The starting design is a 71-residue minibinder that sets three strands and a loop against mitogen-activated protein kinase HOG1A from crabs (Eubrachyura). All structures and binding effects described here are computed, and nothing has been measured.

The target sequence, which may be just one domain of the protein: MANENKDKVGEGAFGLVLRTVYEEYDAMVKVPRLGDFFASHFLHEAQVLRYLDGAGGAPRLLHLGPPEDPRIFMTSAGSTTLQHLLDEEALDEQGVVQTVLSVALRVQEVHAKGVVHNDLKADNVMVSAACDQSGLHQVNLIDFGLSTFTREVERPQFELHESYGDCSVMFEEGDPANDVVDLGSMLKEALDEVCFLGSEEALGGALATLMEAMMRESASDRPDIGEVILSLQFLVGRGKS

The starting binder: MKKVRVLIRIPGSSGRESSRDAFEEFQEFVKKKLGASPVEITSAASTYSYGRYRFAFDAELTEEQLEKLRR

A model of the two together, with the target as the first chain:
Amino acid sequence: MANENKDKVGEGAFGLVLRTVYEEYDAMVKVPRLGDFFASHFLHEAQVLRYLDGAGGAPRLLHLGPPEDPRIFMTSAGSTTLQHLLDEEALDEQGVVQTVLSVALRVQEVHAKGVVHNDLKADNVMVSAACDQSGLHQVNLIDFGLSTFTREVERPQFELHESYGDCSVMFEEGDPANDVVDLGSMLKEALDEVCFLGSEEALGGALATLMEAMMRESASDRPDIGEVILSLQFLVGRGKS
Amino acid sequence: MKKVRVLIRIPGSSGRESSRDAFEEFQEFVKKKLGASPVEITSAASTYSYGRYRFAFDAELTEEQLEKLRR
């Protein structure tokens, strides 16, 4: 039974995320789903959050509960999800492309620390309540429960709670191309919702080509995150001229 | 032997009714990759999006077994 705020943010592979107050500040808490309990997965996510130290806009770890109740308290990452914003039809085509560019930049921050998110979707992107002067929402990545480390990174072993000594989790090395295909899928799905029916010939064609490349079955055939960012920046610039 | 967390992406049908079938497909995939004496996998965390199931599980695997799963 959850006694925190019942404002559900989302539901991940390992638990439910709720808005709450931690030591008088707005926060989020991830709690295990009833009947599905994996203390090692909660420890893993907490380790990743501490390691990222805000990269990708990731929530900062505030507290990890004991293995028998492994809830994760973390800083608030935003007011709502990108999926909710898309469901409300709040973005046009240009807004979608600009927002996904912002997401790609956050993914680059995470990849630069040798982390692969592995579950990118609009439900896992938090957005700010207010736009900036250009009409853009600040975006932050959440739900690192399926994240992995690349081969080059020595996995973190922070002492987050003394009782977890026997609950160590070792991880398979991650492929950043997993995030590229998810990002391409996110872009395509978001554009489909705004009824993108080929009305802007130059932008539509180049955008379709980029999405196809990102979603190639073979990971080695996909552009890397830097190439994705450059392509999206080019497309945004063309839309302005 | 290494303790590893393995993430496997399986193409699959969507929806609640296919989640148990997807777990069985995941178990068969692992069995095929690791050979006649597969590692027993009794639980995994899972999610579905974009036409794929993602299964994460902890296992103790040899380096050879891990390489087989990576392919």

On the binder's first strand, Arg5 reaches the target's His41 and His44, while Leu7 rests against the target's Asn118. Ala45, on the second strand, meets the target's Phe14. The binder's Arg9, Arg52 and Arg54 form salt bridges with the target's Asp182, and its loop residue Tyr50 lies along the helix carrying that aspartate.

Trial 1 changes arginine 70 to leucine in the binder's second helix, where the arginine only grazes the target's Glu173. Predicted affinity is essentially unchanged. The leucine leans on the target's Glu172 instead, apparently trading one marginal contact for another, and the starting design remains the running best.

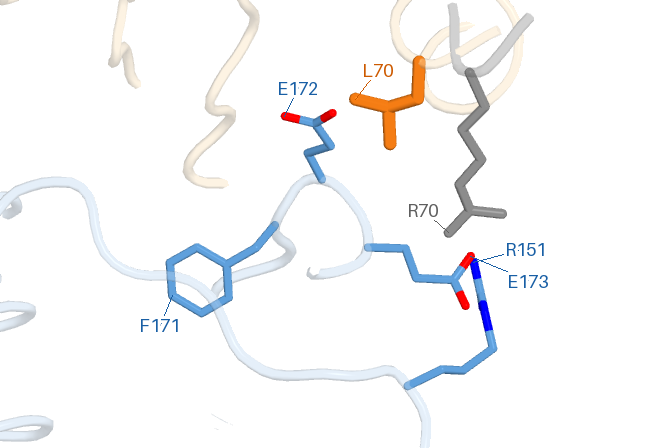
Arginine 70 to leucine, with the old side chain in gray, the new one in orange, and the target's Arg151, Phe171, Glu172 and Glu173 in blue. Only one of the repeated predictions is pictured each time, with dashes for its possible hydrogen bonds; the discussion ignores those that don't recur across predictions.

Trial 2 takes arginine 54 to glutamate on the third strand. On the target, this arginine pairs with Asp182, hydrogen-bonds to the Asn118 backbone and lies against Leu146. The variant is expected to be a much weaker binder and is dropped. It cannot be placed reliably on the target, but a carboxylate would presumably repel the aspartate and could not donate the same hydrogen bond.

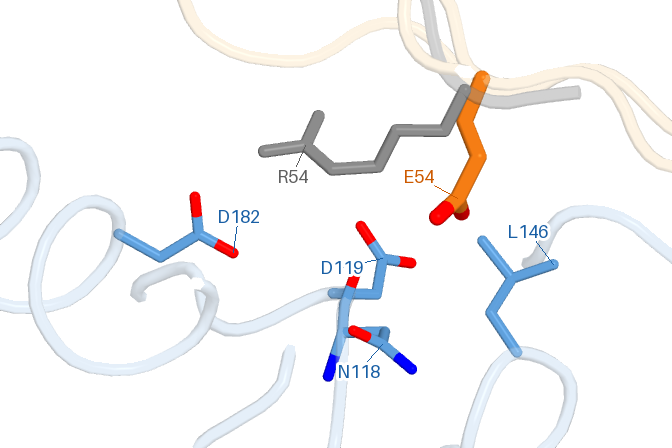
Arginine 54 to glutamate, overlaid on the earlier design's pose, with the target's Asn118, Asp119, Leu146 and Asp182.

Trial 3 mutates arginine 5 to tyrosine on the first strand. The arginine hydrogen-bonds to the target's His41, His44 and Gly145 backbone, touches its Val169 and Phe171, and pairs backbone to backbone with its Met170. This mutation is computed to be unfavorable and is not kept. No trustworthy binding geometry emerges, though a rigid ring with one hydroxyl is plausibly a poor substitute for a flexible side chain with several hydrogen-bond donors.

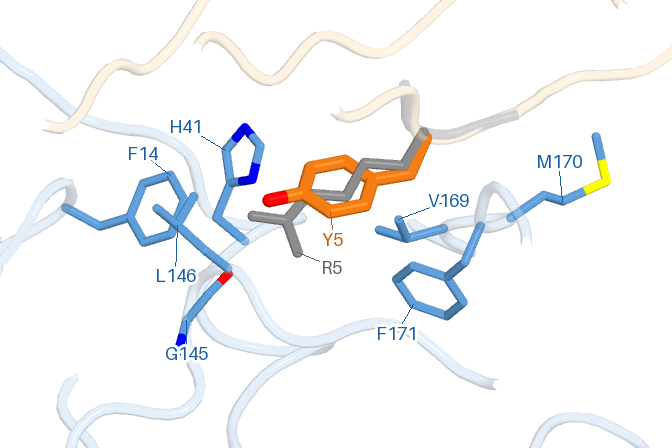
Arginine 5 to tyrosine, overlaid on the earlier design's pose, among target residues including His41, Gly145, Val169, Met170 and Phe171.

In trial 4, the mutation is tyrosine 50 to serine, at the loop position that covers the target's Lys121, Asp182, Ser185, Met186 and Glu189. It is expected to reduce affinity sharply, so the tyrosine stays. How the variant would sit is uncertain, but serine is probably far too small to bury the surface that the ring covers.

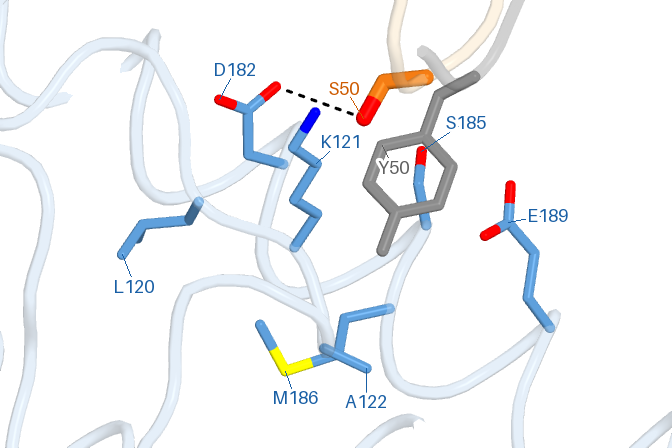
Tyrosine 50 to serine, with target residues including Lys121, Asp182, Ser185, Met186 and Glu189.

Trial 5 changes leucine 7 to tyrosine on the first strand. The leucine touches the target's Asn118, and its backbone hydrogen-bonds to the target's Glu172. The variant outperforms the starting design in silico and becomes the running best. Tyr7 keeps the Asn118 contact, adds a hydrogen bond to that residue's backbone and reaches the target's Leu146, while the Glu172 bond disappears. A side chain that both fills space and offers a hydroxyl seems to suit this partly polar site. Other binder residues adjust too: for example, Ala56 now meets the target's Leu146 as Arg54 leaves it.

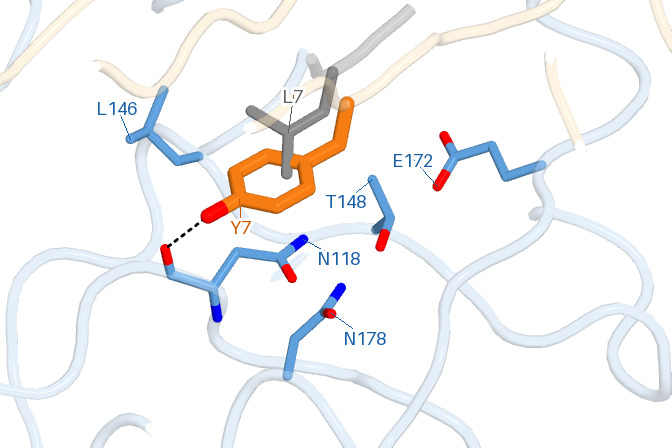
Leucine 7 to tyrosine, with the target's Asn118, Leu146, Thr148, Glu172 and Asn178.

Trial 6 takes alanine 56 to leucine on the third strand, where the alanine sits against the target's Leu146. The change is computed to be strongly favorable, and the running best now carries both Tyr7 and Leu56. The leucine has the same partner, so the likely explanation is fuller hydrophobic packing than a methyl group can provide. Shifts elsewhere may contribute. The binder's Lys3 and Tyr7 gain contacts with the target's Met170 and Asn178, respectively, and its Arg5 exchanges a hydrogen bond to the target's His41 for a salt bridge to the target's Glu172.

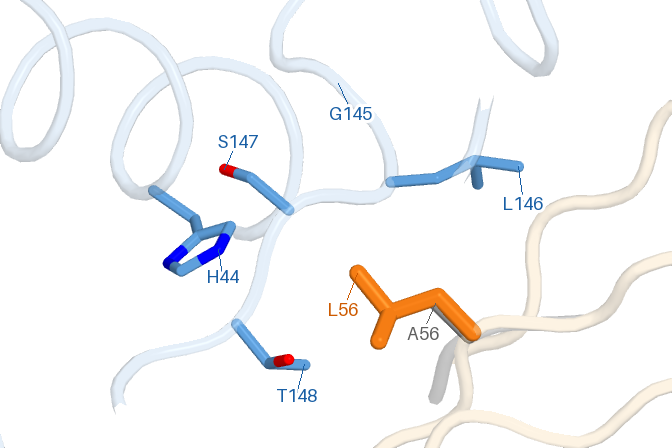
Alanine 56 to leucine, with the target's His44, Gly145, Leu146, Ser147 and Thr148.

Trial 7 mutates valine 4 to tryptophan, at a first-strand position resting on the target's Phe171. The two designs perform about equally in silico, and valine is retained. Tryptophan touches both Phe171 and Glu173 of the target, but the binder loses the Arg5 salt bridge and the contacts of its Ser43 with the target's His41. Those losses may cancel the added packing.

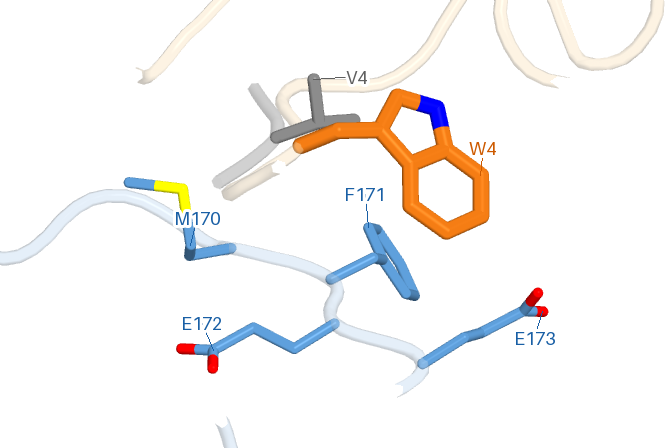
Valine 4 to tryptophan, beside the target's Met170, Phe171, Glu172 and Glu173.

Trial 8 changes arginine 9 to glutamate on the first strand. In the running best, this arginine no longer has its original salt bridge and sits near another positive charge, the target's Arg222. The variant is expected to be a weaker binder and is set aside. Glu9 ends up near the target's Asp182, so one like-charge pairing replaces another. The new one may cost more because the binder's Arg54 also uses that aspartate.

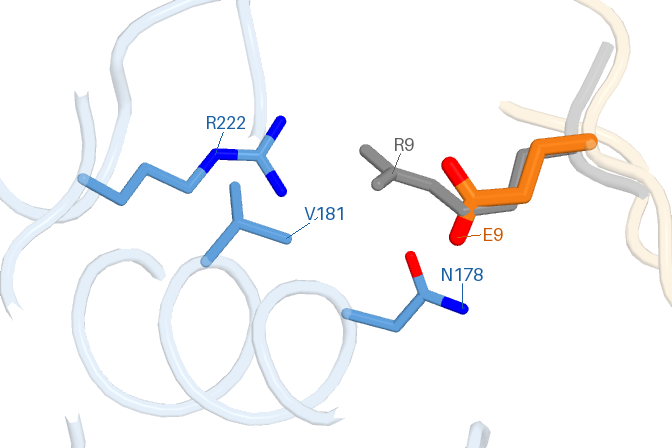
Arginine 9 to glutamate, with the target's Asn178, Val181 and Arg222.

Trial 9 takes arginine 70 to lysine. By now this second-helix arginine forms a salt bridge with the target's Glu173, close to the target's Arg151. The mutation is computed to be neutral, leaving the running best as it is. Lysine preserves the salt bridge, although the similar result with leucine in the starting design suggests that little depends on this position.

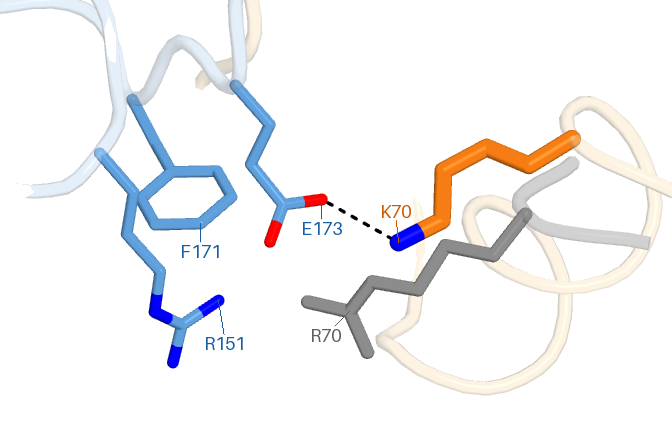
Arginine 70 to lysine, with the target's Arg151, Phe171 and Glu173.

Trial 10 changes serine 19 to tyrosine in the first helix, where the serine has no consistent contact with the target. This variant underperforms the running best in silico and is discarded. The tyrosine finds no lasting partner on the target either, and the first strand's contacts around the target's Met170 and Phe171 are reshuffled. The contacts do not clearly explain the loss, which may be an indirect effect on the binder's fold.

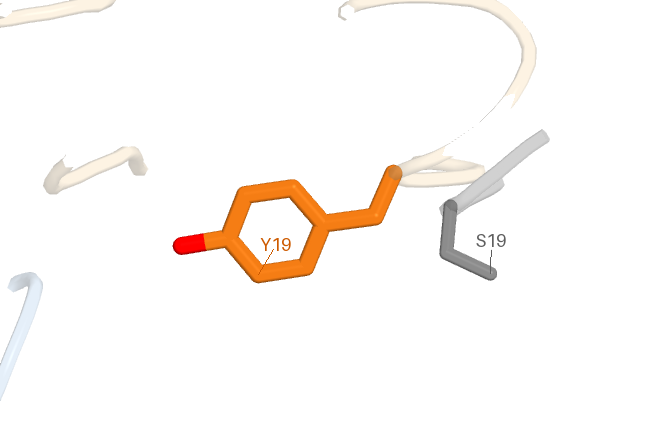
Serine 19 to tyrosine, with the old binder overlaid on the new pose and no target residue near enough to draw.

In trial 11, the mutation is serine 46 to tryptophan, at a second-strand position that just brushes the target's Ala13. No appreciable change in affinity is expected, and the serine stays. Even the large indole only skims the target's Ala13 and Leu146, so it probably buries little extra surface.

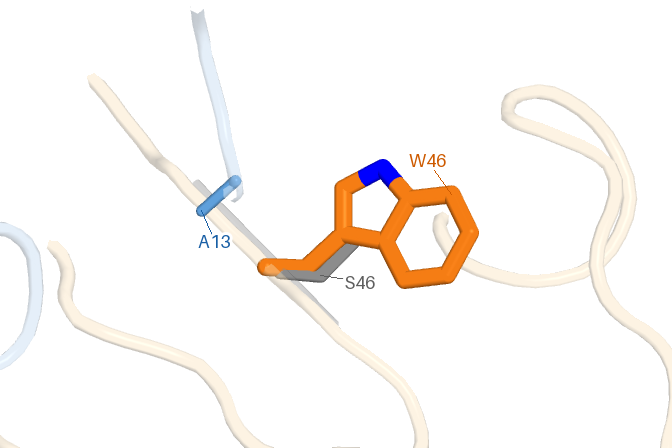
Serine 46 to tryptophan, near the target's Ala13.

Trial 12 changes alanine 45 to asparagine on the same strand, where the alanine nestles against the target's Phe14 and His41. The mutation is expected to reduce affinity and is not carried forward. Asparagine keeps both partners and even adds contact with the target's Leu146 and a hydrogen bond to its Gly145 backbone. However, the binder's Thr47 and Asp58 lose touch with the target's Ala13 and Met170, respectively. Crowding, or the cost of stripping water from an amide, may outweigh the new bond.

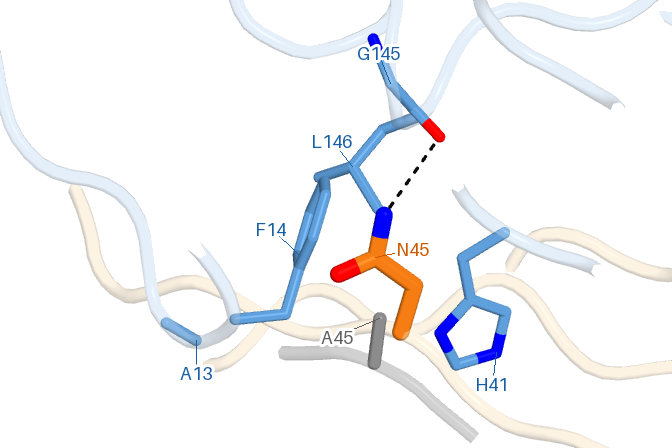
Alanine 45 to asparagine, with the target's Ala13, Phe14, His41, Gly145 and Leu146.

Trial 13 mutates arginine 54 to tyrosine. This third-strand arginine still links the target's Asp182 and Asn118 backbone. The result is computed to be highly unfavorable, so the running best stands. The variant has no dependable modelled position on the target. Since a neutral ring fares badly here, as glutamate does, the common cause is probably the loss of arginine's positive charge and hydrogen-bonding geometry.

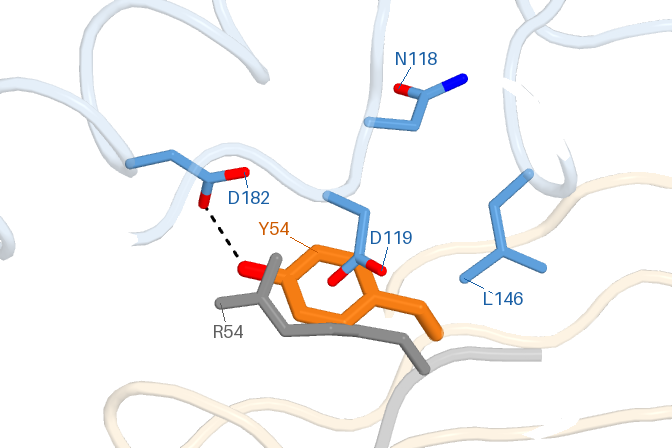
Arginine 54 to tyrosine, with the target's Asn118, Asp119, Leu146 and Asp182.

Trial 14 takes serine 46 to aspartate, at the second-strand site in glancing contact with the target's Ala13. A weaker binder is expected, and the mutation is dropped. The aspartate makes the same faint contact, while the binder's Arg9 regains its salt bridge to the target's Asp182. Meanwhile, the binder's Lys2 and Ser43 lose packing against the target's Phe171 and His41. These mixed changes offer no clear explanation, but with tryptophan tolerated, charge or aspartate's low strand propensity is a likelier cause than size.

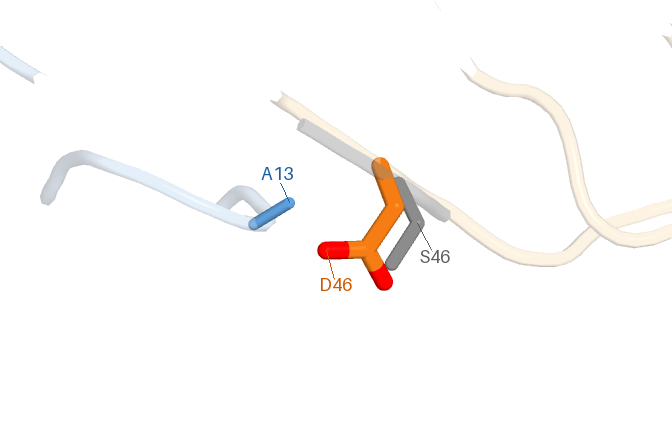
Serine 46 to aspartate, near the target's Ala13.

Trial 15 changes arginine 5 to serine on the first strand. On the target, the arginine now hydrogen-bonds to His44, lies against Met170, pairs with the Phe171 backbone and forms a salt bridge with Glu172, with Arg155 nearby. The variant underperforms by a wide margin in silico and is rejected. The binder shifts position, with Ser5 bonding to the target's Ser40 and Met170 backbone, and the binder's Lys2 and Lys3 lose contacts with the target's Met170 and Phe171. Together with the tyrosine result, this suggests that arginine's reach and polar tip help hold the strand in place.

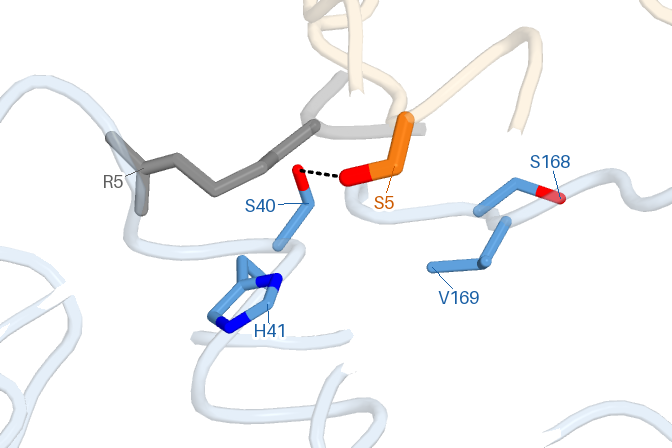
Arginine 5 to serine, with the old binder overlaid on the new pose, beside the target's Ser40, His41, Ser168 and Val169.

The best design overall combines leucine 7 to tyrosine with alanine 56 to leucine. It is expected to be a much stronger binder than the starting design, and its interface is modelled with confidence.

Its sequence: MKKVRVYIRIPGSSGRESSRDAFEEFQEFVKKKLGASPVEITSAASTYSYGRYRFLFDAELTEEQLEKLRR

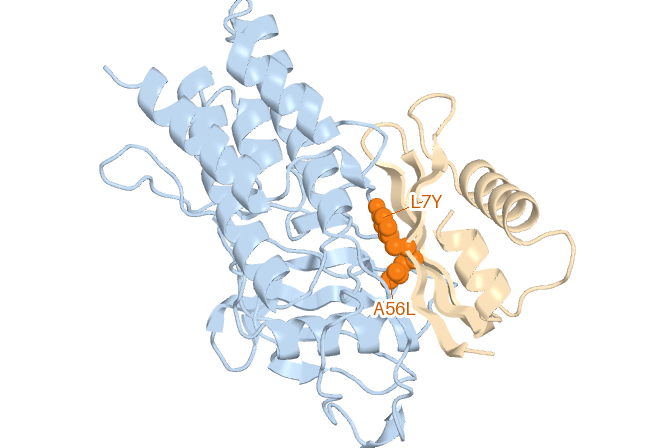
The whole final complex, with the target in pale blue, the binder in pale orange, and the binder's mutated Tyr7 and Leu56 side chains as orange spheres.

For this target, the predictions favor a binder whose first strand runs along the target's Met170 to Glu172, with arginine at binder position 5 reaching the target's His44 and Glu172. They also favor arginine at position 54, linking the target's Asp182 and Asn118 backbone, and a broad ring such as tyrosine at position 50, over the target's Ser185, Met186 and Glu189. The predicted gains come from tyrosine at position 7, which both packs against and hydrogen-bonds to the target's Asn118, and especially from a larger hydrophobic side chain, leucine, at position 56 against the target's Leu146.

The same predictions argue against replacing the binder's Arg5, Tyr50 or Arg54, placing acids at its positions 9 or 46, or putting tyrosine at position 19. At position 45 they prefer a small alanine to asparagine, despite the extra hydrogen bond that asparagine offers. Added bulk at binder positions 4 and 46, or a swap at position 70, brings no computed benefit.